A binder for this site on the archaeal UPF0146 protein IPdc08_01798 faces a mixed chemical problem. Acidic and basic side chains lie among prolines, a leucine and a phenylalanine, spread over helices and loops. Burying the nonpolar groups can pay, but polar groups that lose their water need new partners.

Target sequence: MQEILEYILKNYSSASKIVEVGVGNHTEVLTKLKEKIDGEVTGVDIKDLKGIDRDDIFNPKLEIYRRAELIYAIRPEPELYPALKKIARYVKADLIIRPFSGDCCLDIEGLKLVNYGREFFYIMKG

Starting nanobody sequence: EVQLVESGGGVVQPGGSLRLSCVASRIISSIENAAWYRQTPGNQRDWLATILADGIKGYADSVKGRFTVSRDNAKNTVYLQMNSLRPEDTALYYCRDLSRLYWGQGTLVTVSS

Co-folded model of the target and the binder:
């Protein structure tokens, strides 16, 4: 969790738009990015949550993602990987996925494993 | 009330093939985004494949190259073609409508010599 925040701040601090998909109840990274990045930082979830835009990544409202330089997801369920890759490719955003520890059987085609601190991410460049 | 119905399971020898079908009930006007899963006793359901409404597909690494997901919108049906089947593919197979969170009842596949 903390490593993904540091990675994004290091590599995307100048981004004009960043979107987190599947925020849920874990808003720490999103909140810190909103504090530290001048650009637009938004979070979405399929649930209607306070301070989070409601969106279904399988049927996305494209305006939420349009012109995003980065889309990221923290521990998304495996079935979401194709939809995350689709939206990132469509809007030409970079994609970062922090998987569950020990996840198997993931759709990692087109993603590059990047180690950072004690964690790793799957990354796809826009 | 049944929302999704899987069929096509059965007993097949190693190396064989099966095609599973998932048909939406009349309550669901169409299957939009769908996925296939499988489950063995005592374990959680494992994701296998996703097909999005526009035909984009994704596969779990364990089945890539052997399984193919597809759809026939005229029949409101999603398929899972399973080739080169192995004993470890023995499981109860489920489909799911990802946007409406519906599950089917499952269809049993047994791979045994």
């Amino acid at each position: 969790m903390q490593e993904i925040l540091e990675y994004i701040l290091k590599n995307y601090s100048s981004a004009s738009k960043i979107v987190e998909v599947g925020v849920g109840n874990h808003t720490e990274v999103l909140t810190k990015l909103k504090e530290k990045i001048d650009g637009e930082v938004t979070g979405v979830d399929i649930k209607d949550l306070k301070g989070i835009d409601r969106d279904d990544i399988f049927n996305p409202k494209l305006e939420i993602y349009r012109r995003a330089e980065l889309i990221y997801a923290i521990r998304p369920e495996p079935e979401l990987y194709p939809a995350l890759k689709k939206i990132a490719r469509y809007v030409k955003a970079d994609l970062i996925i922090r998987p569950f520890s020990g996840d198997c059987c993931l759709d990692i085609e087109g993603l590059k494993l990047v180690n950072y601190g004690r964690e790793f991410f799957y990354i796809m460049k826009g | 009330e049944v929302q999704l119905v899987e069929s096509g399971g059965g007993v097949v020898q190693p190396g064989g093939s099966l095609r599973l079908s998932c048909v939406a009930s009349r309550i669901i006007s169409s299957i939009e985004n769908a996925a296939w899963y499988r489950q063995t006793p005592g374990n959680q359901r494992d994701w296998l494949a996703t097909i999005l409404a526009d035909g984009i597909k994704g596969y779990a690494d364990s089945v890539k190259g052997r399984f193919t997901v597809s759809r026939d919108n005229a029949k409101n049906t999603v398929y899972l073609q399973m080739n080169s089947l192995r004993p470890e593919d023995t499981a109860l197979y489920y489909c799911r409508d990802l946007s409406r969170l519906y599950w089917g009842q499952g269809t049993l596949v047994t791979v045994s010599s």

Residues are numbered sequentially along each chain, not by an antibody scheme. All structures and binding effects described here came from computation, not from experiment.

In the starting model, the nanobody used both its framework and its three CDR loops to meet the target. Each variant carried two swaps in the binder and was compared with the baseline, the best design up to that point.

## Variant 1: I56V/L98P

Binder Ile56, in CDR2, packed against target Lys86, while Leu98, in CDR3, lay against target Phe58 and Glu79. The variant was predicted to bind more tightly and became the baseline.

Val56 only grazed Lys86, and Pro98 kept the contact with Phe58 but not Glu79. Binder Asn33 and Thr50 also lost their packing on target Phe58 and Pro82, respectively. Lost contacts do not explain a gain. Proline restricts the backbone and may have steadied CDR3, but neither swap was tested alone.

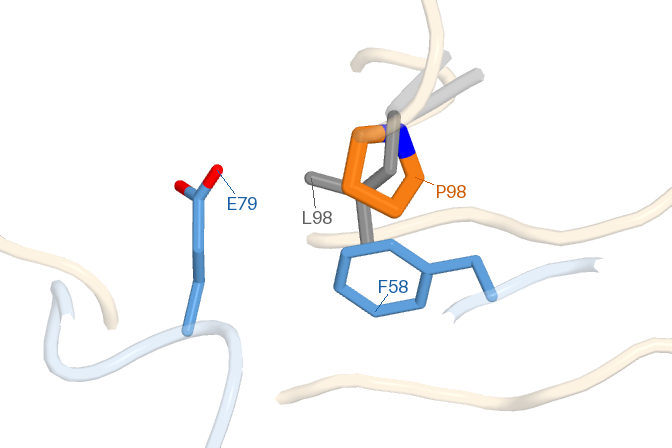
L98P beside target Phe58 and Glu79, with the old side chain gray, the new one orange and target residues blue. These views use one predicted model apiece and draw its polar contacts as dashes; the description keeps to bonds found in a majority of the models.

## Variant 2: D54Y/S99T

Binder Asp54, in CDR2, formed a salt bridge with target Lys86, and Ser99, in CDR3, hydrogen-bonded to target Asp56 and Asn59. A large loss of affinity was predicted.

The variant could not be placed reliably on the target, so its contacts were unknown. Tyrosine lacks the charge for the salt bridge, while threonine keeps a hydroxyl but adds a methyl group that could disturb its alignment.

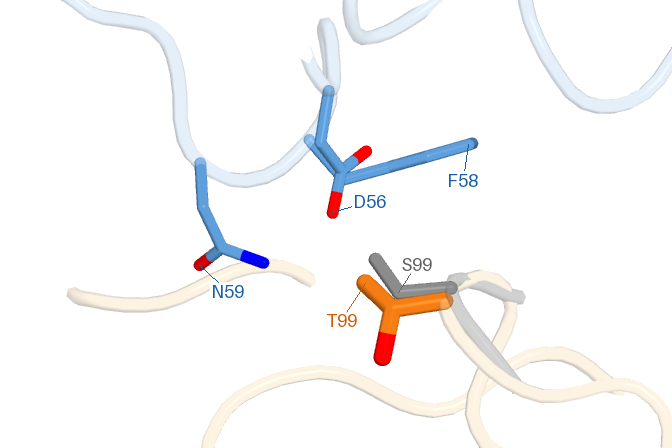
S99T laid onto the baseline pose, with target Asp56, Phe58 and Asn59.

## Variant 3: E32L/L52E

Binder Glu32, in CDR1, brushed target Asn59, and Leu52, in CDR2, packed against target Phe58 and Lys86. This pair was predicted to bind more weakly.

The nanobody adopted a different pose, in which Leu32 had no lasting contact. Glu52 formed salt bridges with target Arg75 and Arg98, hydrogen-bonded to the backbone of target Ser101, and packed against Arg75 and Ser101. A carboxylate probably suited the surface beside Phe58 poorly. New salt bridges need not improve a design when they come with a different arrangement of the interface.

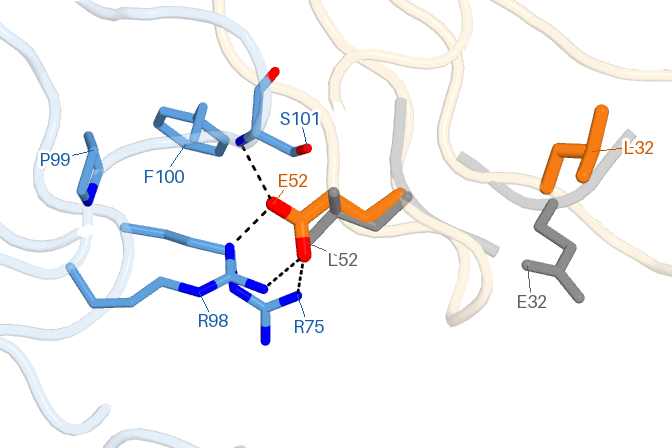
L52E and E32L, with the old binder laid onto the new pose, near target Arg75, Arg98 and Ser101.

## Variant 4: E32Q/Y59L

Both old residues were peripheral: binder Glu32 lightly touched target Asn59, and Tyr59, in CDR2, skimmed target Leu106 and Asp107. The swaps were expected to enhance affinity, and the baseline now became I56V/L98P plus E32Q/Y59L.

Gln32 made no persistent contact, and Leu59 remained as marginal as the tyrosine. Elsewhere, binder Thr50 gained a hydrogen bond to the backbone of target Glu79, and Val56 packed against target Lys86. The benefit may have been indirect, through a better seating of CDR2 or the removal of a negative charge near an acidic site.

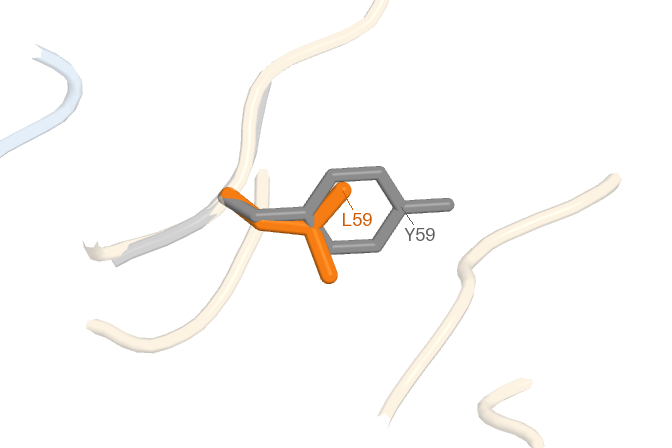
Y59L, with no target residue close enough to be drawn.

## Variant 5: G58E/L59Y

Binder Gly58, in CDR2, made glancing contact with target Pro82 and Asp107, as Leu59 did with Leu106 and Asp107. The result was a large predicted loss, with no dependable pose.

Earlier designs had accommodated Tyr59, so suspicion fell mainly on Glu58. It could have crowded the interface and repelled Asp107.

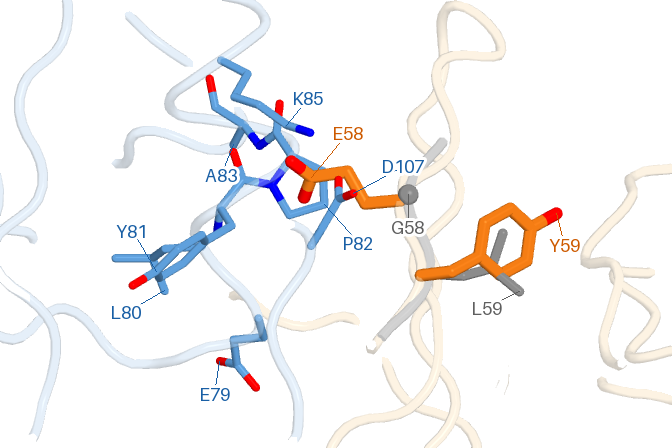
G58E and L59Y laid onto the baseline pose, with target residues including Glu79, Pro82 and Asp107.

## Variant 6: D54E/S99K

Binder Asp54 paired with target Lys86, and Ser99 hydrogen-bonded to target Asp56 and Asn59. This variant was predicted to bind far more weakly, and its placement was uncertain.

Glutamate preserves the charge but extends it by a methylene group. Lysine could in principle pair with Asp56, yet is much longer than serine. Reach may therefore have mattered as much as charge at one or both positions.

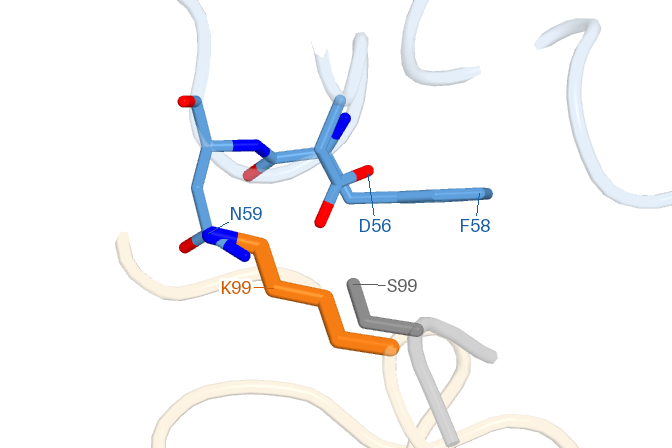
S99K laid onto the baseline pose, near target Asp56, Phe58 and Asn59.

## Variant 7: N33I/G58T

Binder Asn33, in CDR1, hydrogen-bonded to the backbone of target Phe58, while Gly58 sat at the edge of target Pro82 and Asp107. Together the swaps were expected to reduce affinity sharply.

No convincing complex emerged. Isoleucine has no side-chain group for hydrogen bonding, and branched threonine demands room that glycine does not. Either could have been responsible.

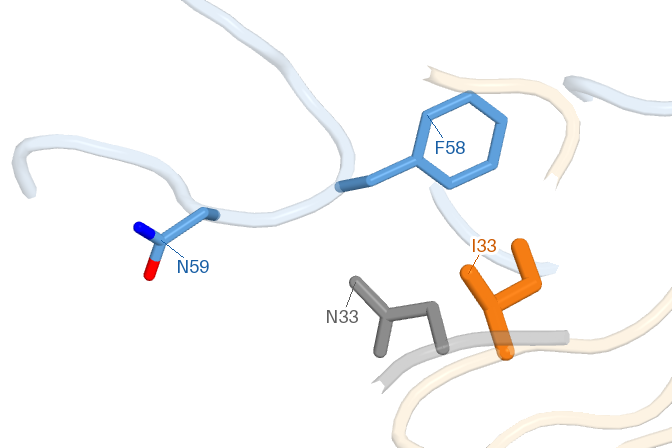
N33I with target Phe58 and Asn59.

## Variant 8: G58R/L59M

Binder Gly58 lay lightly against target Pro82 and Asp107, and Leu59 against Leu106 and Asp107. Much weaker binding was predicted, without a settled pose.

Arginine might have complemented Asp107, but this variant fared poorly just as those with Glu58 and Thr58 had. That pointed toward limited space or a need for glycine's backbone freedom, although Met59 may have contributed.

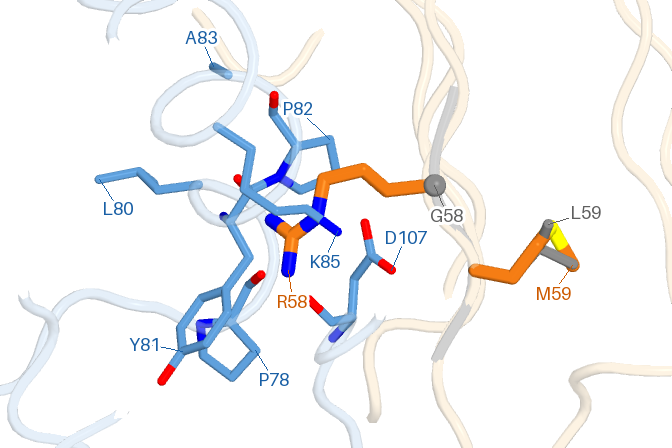
G58R and L59M laid onto the baseline pose, with target residues including Pro78, Pro82 and Asp107.

## Variant 9: R96Y/P98I

In CDR3, binder Arg96 formed a salt bridge with target Glu79, and Pro98 rested on target Phe58. Predicted affinity fell steeply, and the binding mode was unresolved.

Isoleucine is nonpolar, like the leucine that once occupied position 98. Losing arginine's charge seemed the likelier cause, since Glu79 would have been left without its ionic partner.

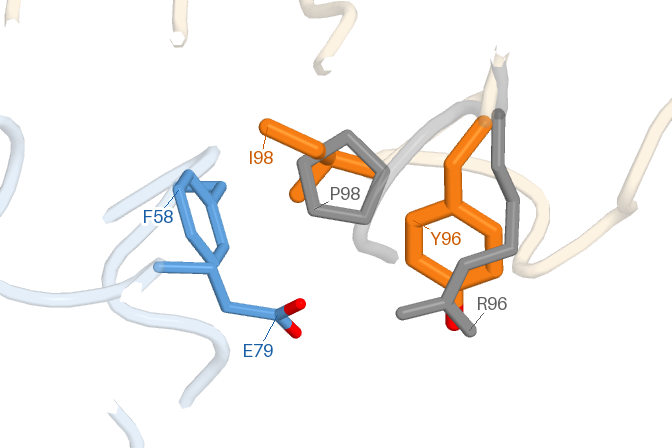
P98I and R96Y laid onto the baseline pose, with target Phe58 and Glu79.

## Variant 10: N33D/P98L

Binder Asn33 bonded to the backbone of target Phe58, whose packing partner was Pro98. The pair brought a large predicted loss and no trustworthy pose.

Leu98 had been compatible with the starting complex, making Asp33 the stronger suspect. Aspartate resembles asparagine in shape, but cannot ordinarily donate a side-chain hydrogen bond and brings a negative charge. Giving up proline may have added to the cost.

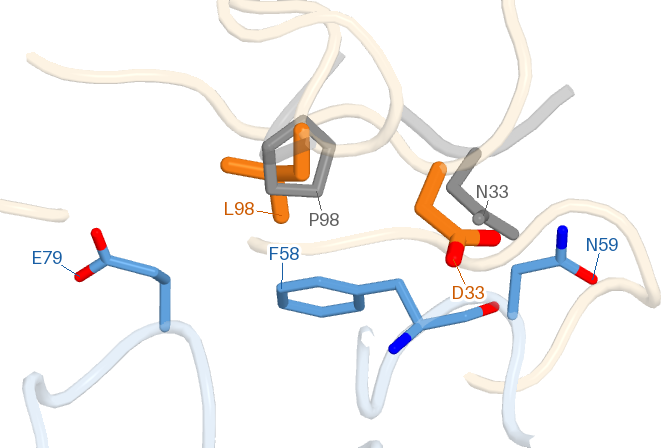
P98L and N33D with target Phe58, Asn59 and Glu79.

## Variant 11: L52G/L59T

Binder Leu52 packed against target Phe58 and Lys86, whereas Leu59 only skirted target Leu106 and Asp107. The variant was predicted to bind much more weakly and could not be positioned with confidence.

Glycine would remove the nonpolar surface that met the phenyl ring and the lysine's hydrocarbon stem. This was a plausible cause, though Thr59 was not tested separately.

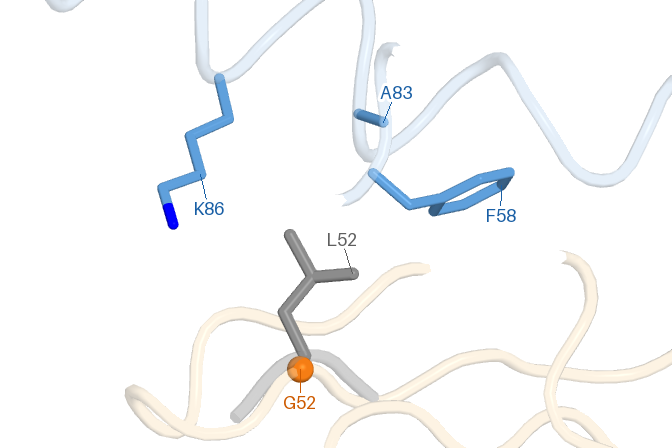
L52G laid onto the baseline pose, with target Phe58, Ala83 and Lys86.

## Variant 12: N33K/R96S

Binder Asn33 hydrogen-bonded to the backbone of target Phe58, and Arg96 paired with target Glu79. These swaps were expected to reduce affinity greatly, and no clear pose was found.

The net charge was unchanged, but the positive group moved. Lys33 was probably too long to reproduce asparagine's bond, and Ser96 could not supply a salt bridge.

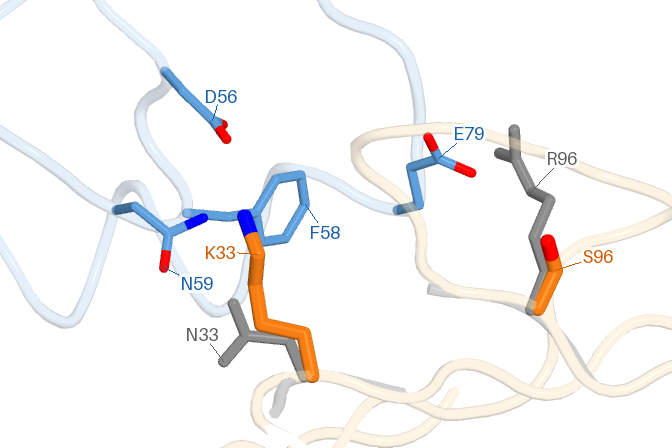
N33K and R96S laid onto the baseline pose, with target Asp56, Phe58, Asn59 and Glu79.

## Variant 13: D54N/K57I

Binder Asp54 held the salt bridge to target Lys86, while Lys57, also in CDR2, had no consistent target contact. A large predicted loss followed, with the pose left in doubt.

Asparagine keeps aspartate's size without its charge, whereas glutamate had kept the charge without the size. Position 54 may need both, although Ile57 could also have altered the loop.

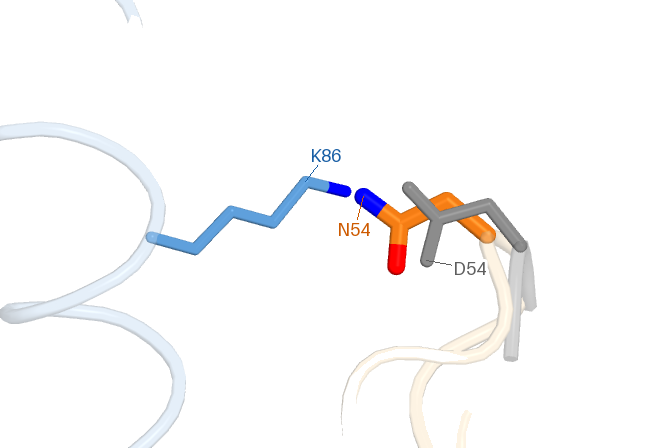
D54N laid onto the baseline pose, beside target Lys86.

## Variant 14: G58M/R96G

Binder Gly58 grazed target Pro82 and Asp107, and Arg96 neutralized target Glu79. Binding was predicted to be far weaker, with no reliable geometry.

Methionine is flexible and uncharged, but still adds bulk where there had been none. Gly96 also eliminated the salt-bridging side chain, so the two likely costs could not be separated.

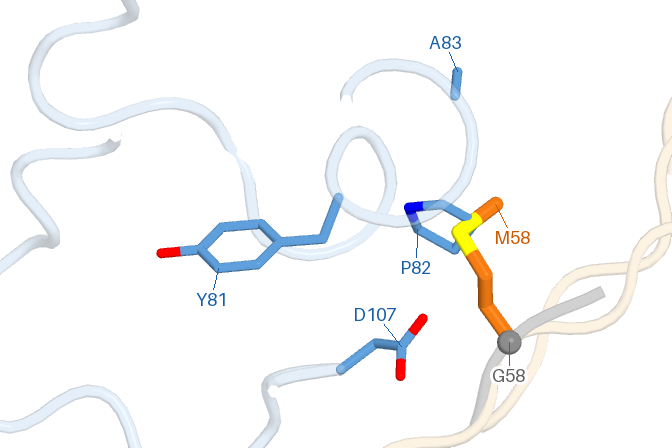
G58M laid onto the baseline pose, with target Tyr81, Pro82, Ala83 and Asp107.

## Variant 15: N33S/L52P

Binder Asn33 contacted the backbone of target Phe58, and Leu52 packed against Phe58 and Lys86. The prediction was for much weaker binding, and the complex was poorly defined.

Serine can hydrogen-bond but may have fallen short of the backbone. Proline offers less reach than leucine and could have distorted CDR2, so its acceptance at position 98 need not carry over to another loop.

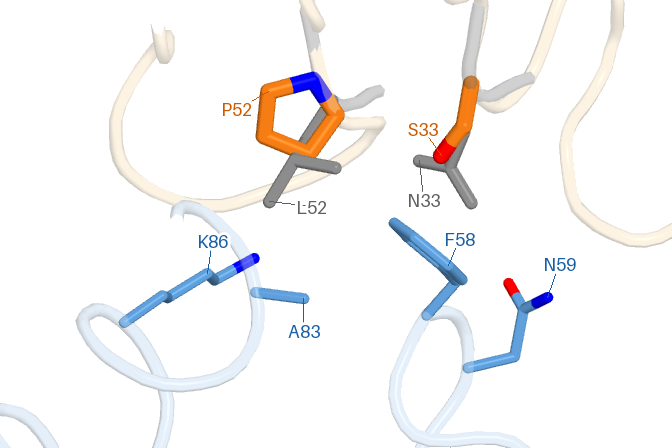
L52P and N33S laid onto the baseline pose, with target Phe58, Asn59, Ala83 and Lys86.

## Variant 16: R96A/P98E

Binder Arg96 was paired with target Glu79, and Pro98 lay against target Phe58. This combination gave a large predicted loss and no credible placement.

Alanine would remove the positive partner of Glu79, while glutamate would add a negative charge nearby, against an aromatic ring. Both changes probably worked against the interface.

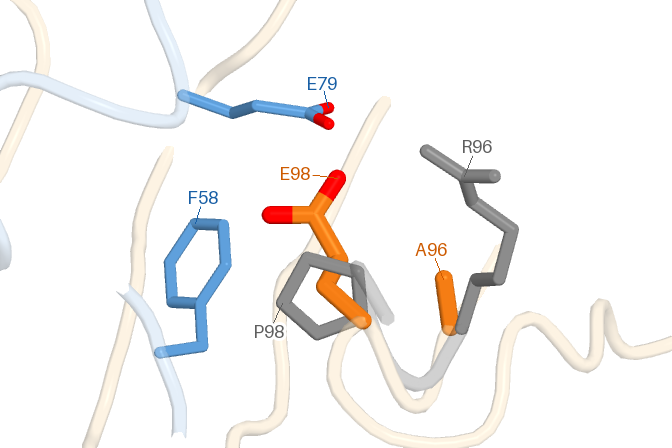
P98E and R96A laid onto the baseline pose, with target Phe58 and Glu79.

## The best design and what the target wants

The best design was variant 4, carrying E32Q/I56V/Y59L/L98P. It was predicted to bind far more tightly than the starting nanobody, and its interface was modelled with confidence.

Final sequence: EVQLVESGGGVVQPGGSLRLSCVASRIISSIQNAAWYRQTPGNQRDWLATILADGVKGLADSVKGRFTVSRDNAKNTVYLQMNSLRPEDTALYYCRDPSRLYWGQGTLVTVSS

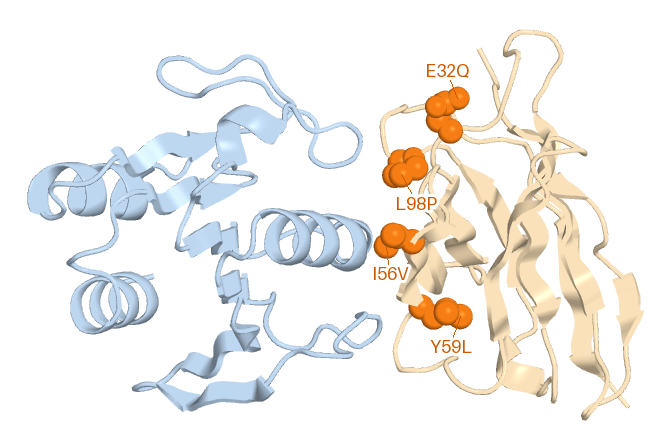
The whole final complex, with the target pale blue, the binder pale orange and the side chains that differ from the start as orange spheres.

The predictions favored keeping matched charges, with binder Arg96 against target Glu79 and the short, acidic Asp54 against target Lys86. They also favored compact polar groups: the Asn33 amide at the backbone of target Phe58, and the Ser99 hydroxyl at target Asp56 and Asn59. Nonpolar side chains supplied the packing, with binder Leu52 and Pro98 on Phe58, and Leu52 and Val56 on Lys86.

Several other binder residues carried the modelled interface but were never varied. Trp47 covered target Pro78, Glu79, Pro82, Leu106 and Asp107. Tyr37 hydrogen-bonded to Glu79, and Thr50 bonded to its backbone while packing on Pro82. Ala60 rested on target Cys105, Asp61 made a backbone-to-backbone hydrogen bond with Leu106, and Lys64 formed salt bridges with Asp107 and Glu109.

Because swaps came in pairs, the lessons for individual positions remained inferences. On that basis, the predictions favored leaving the existing salt bridges and hydrogen bonds intact, and avoiding any side chain at binder position 58, the loss of leucine at 52, or an acid beside target Phe58.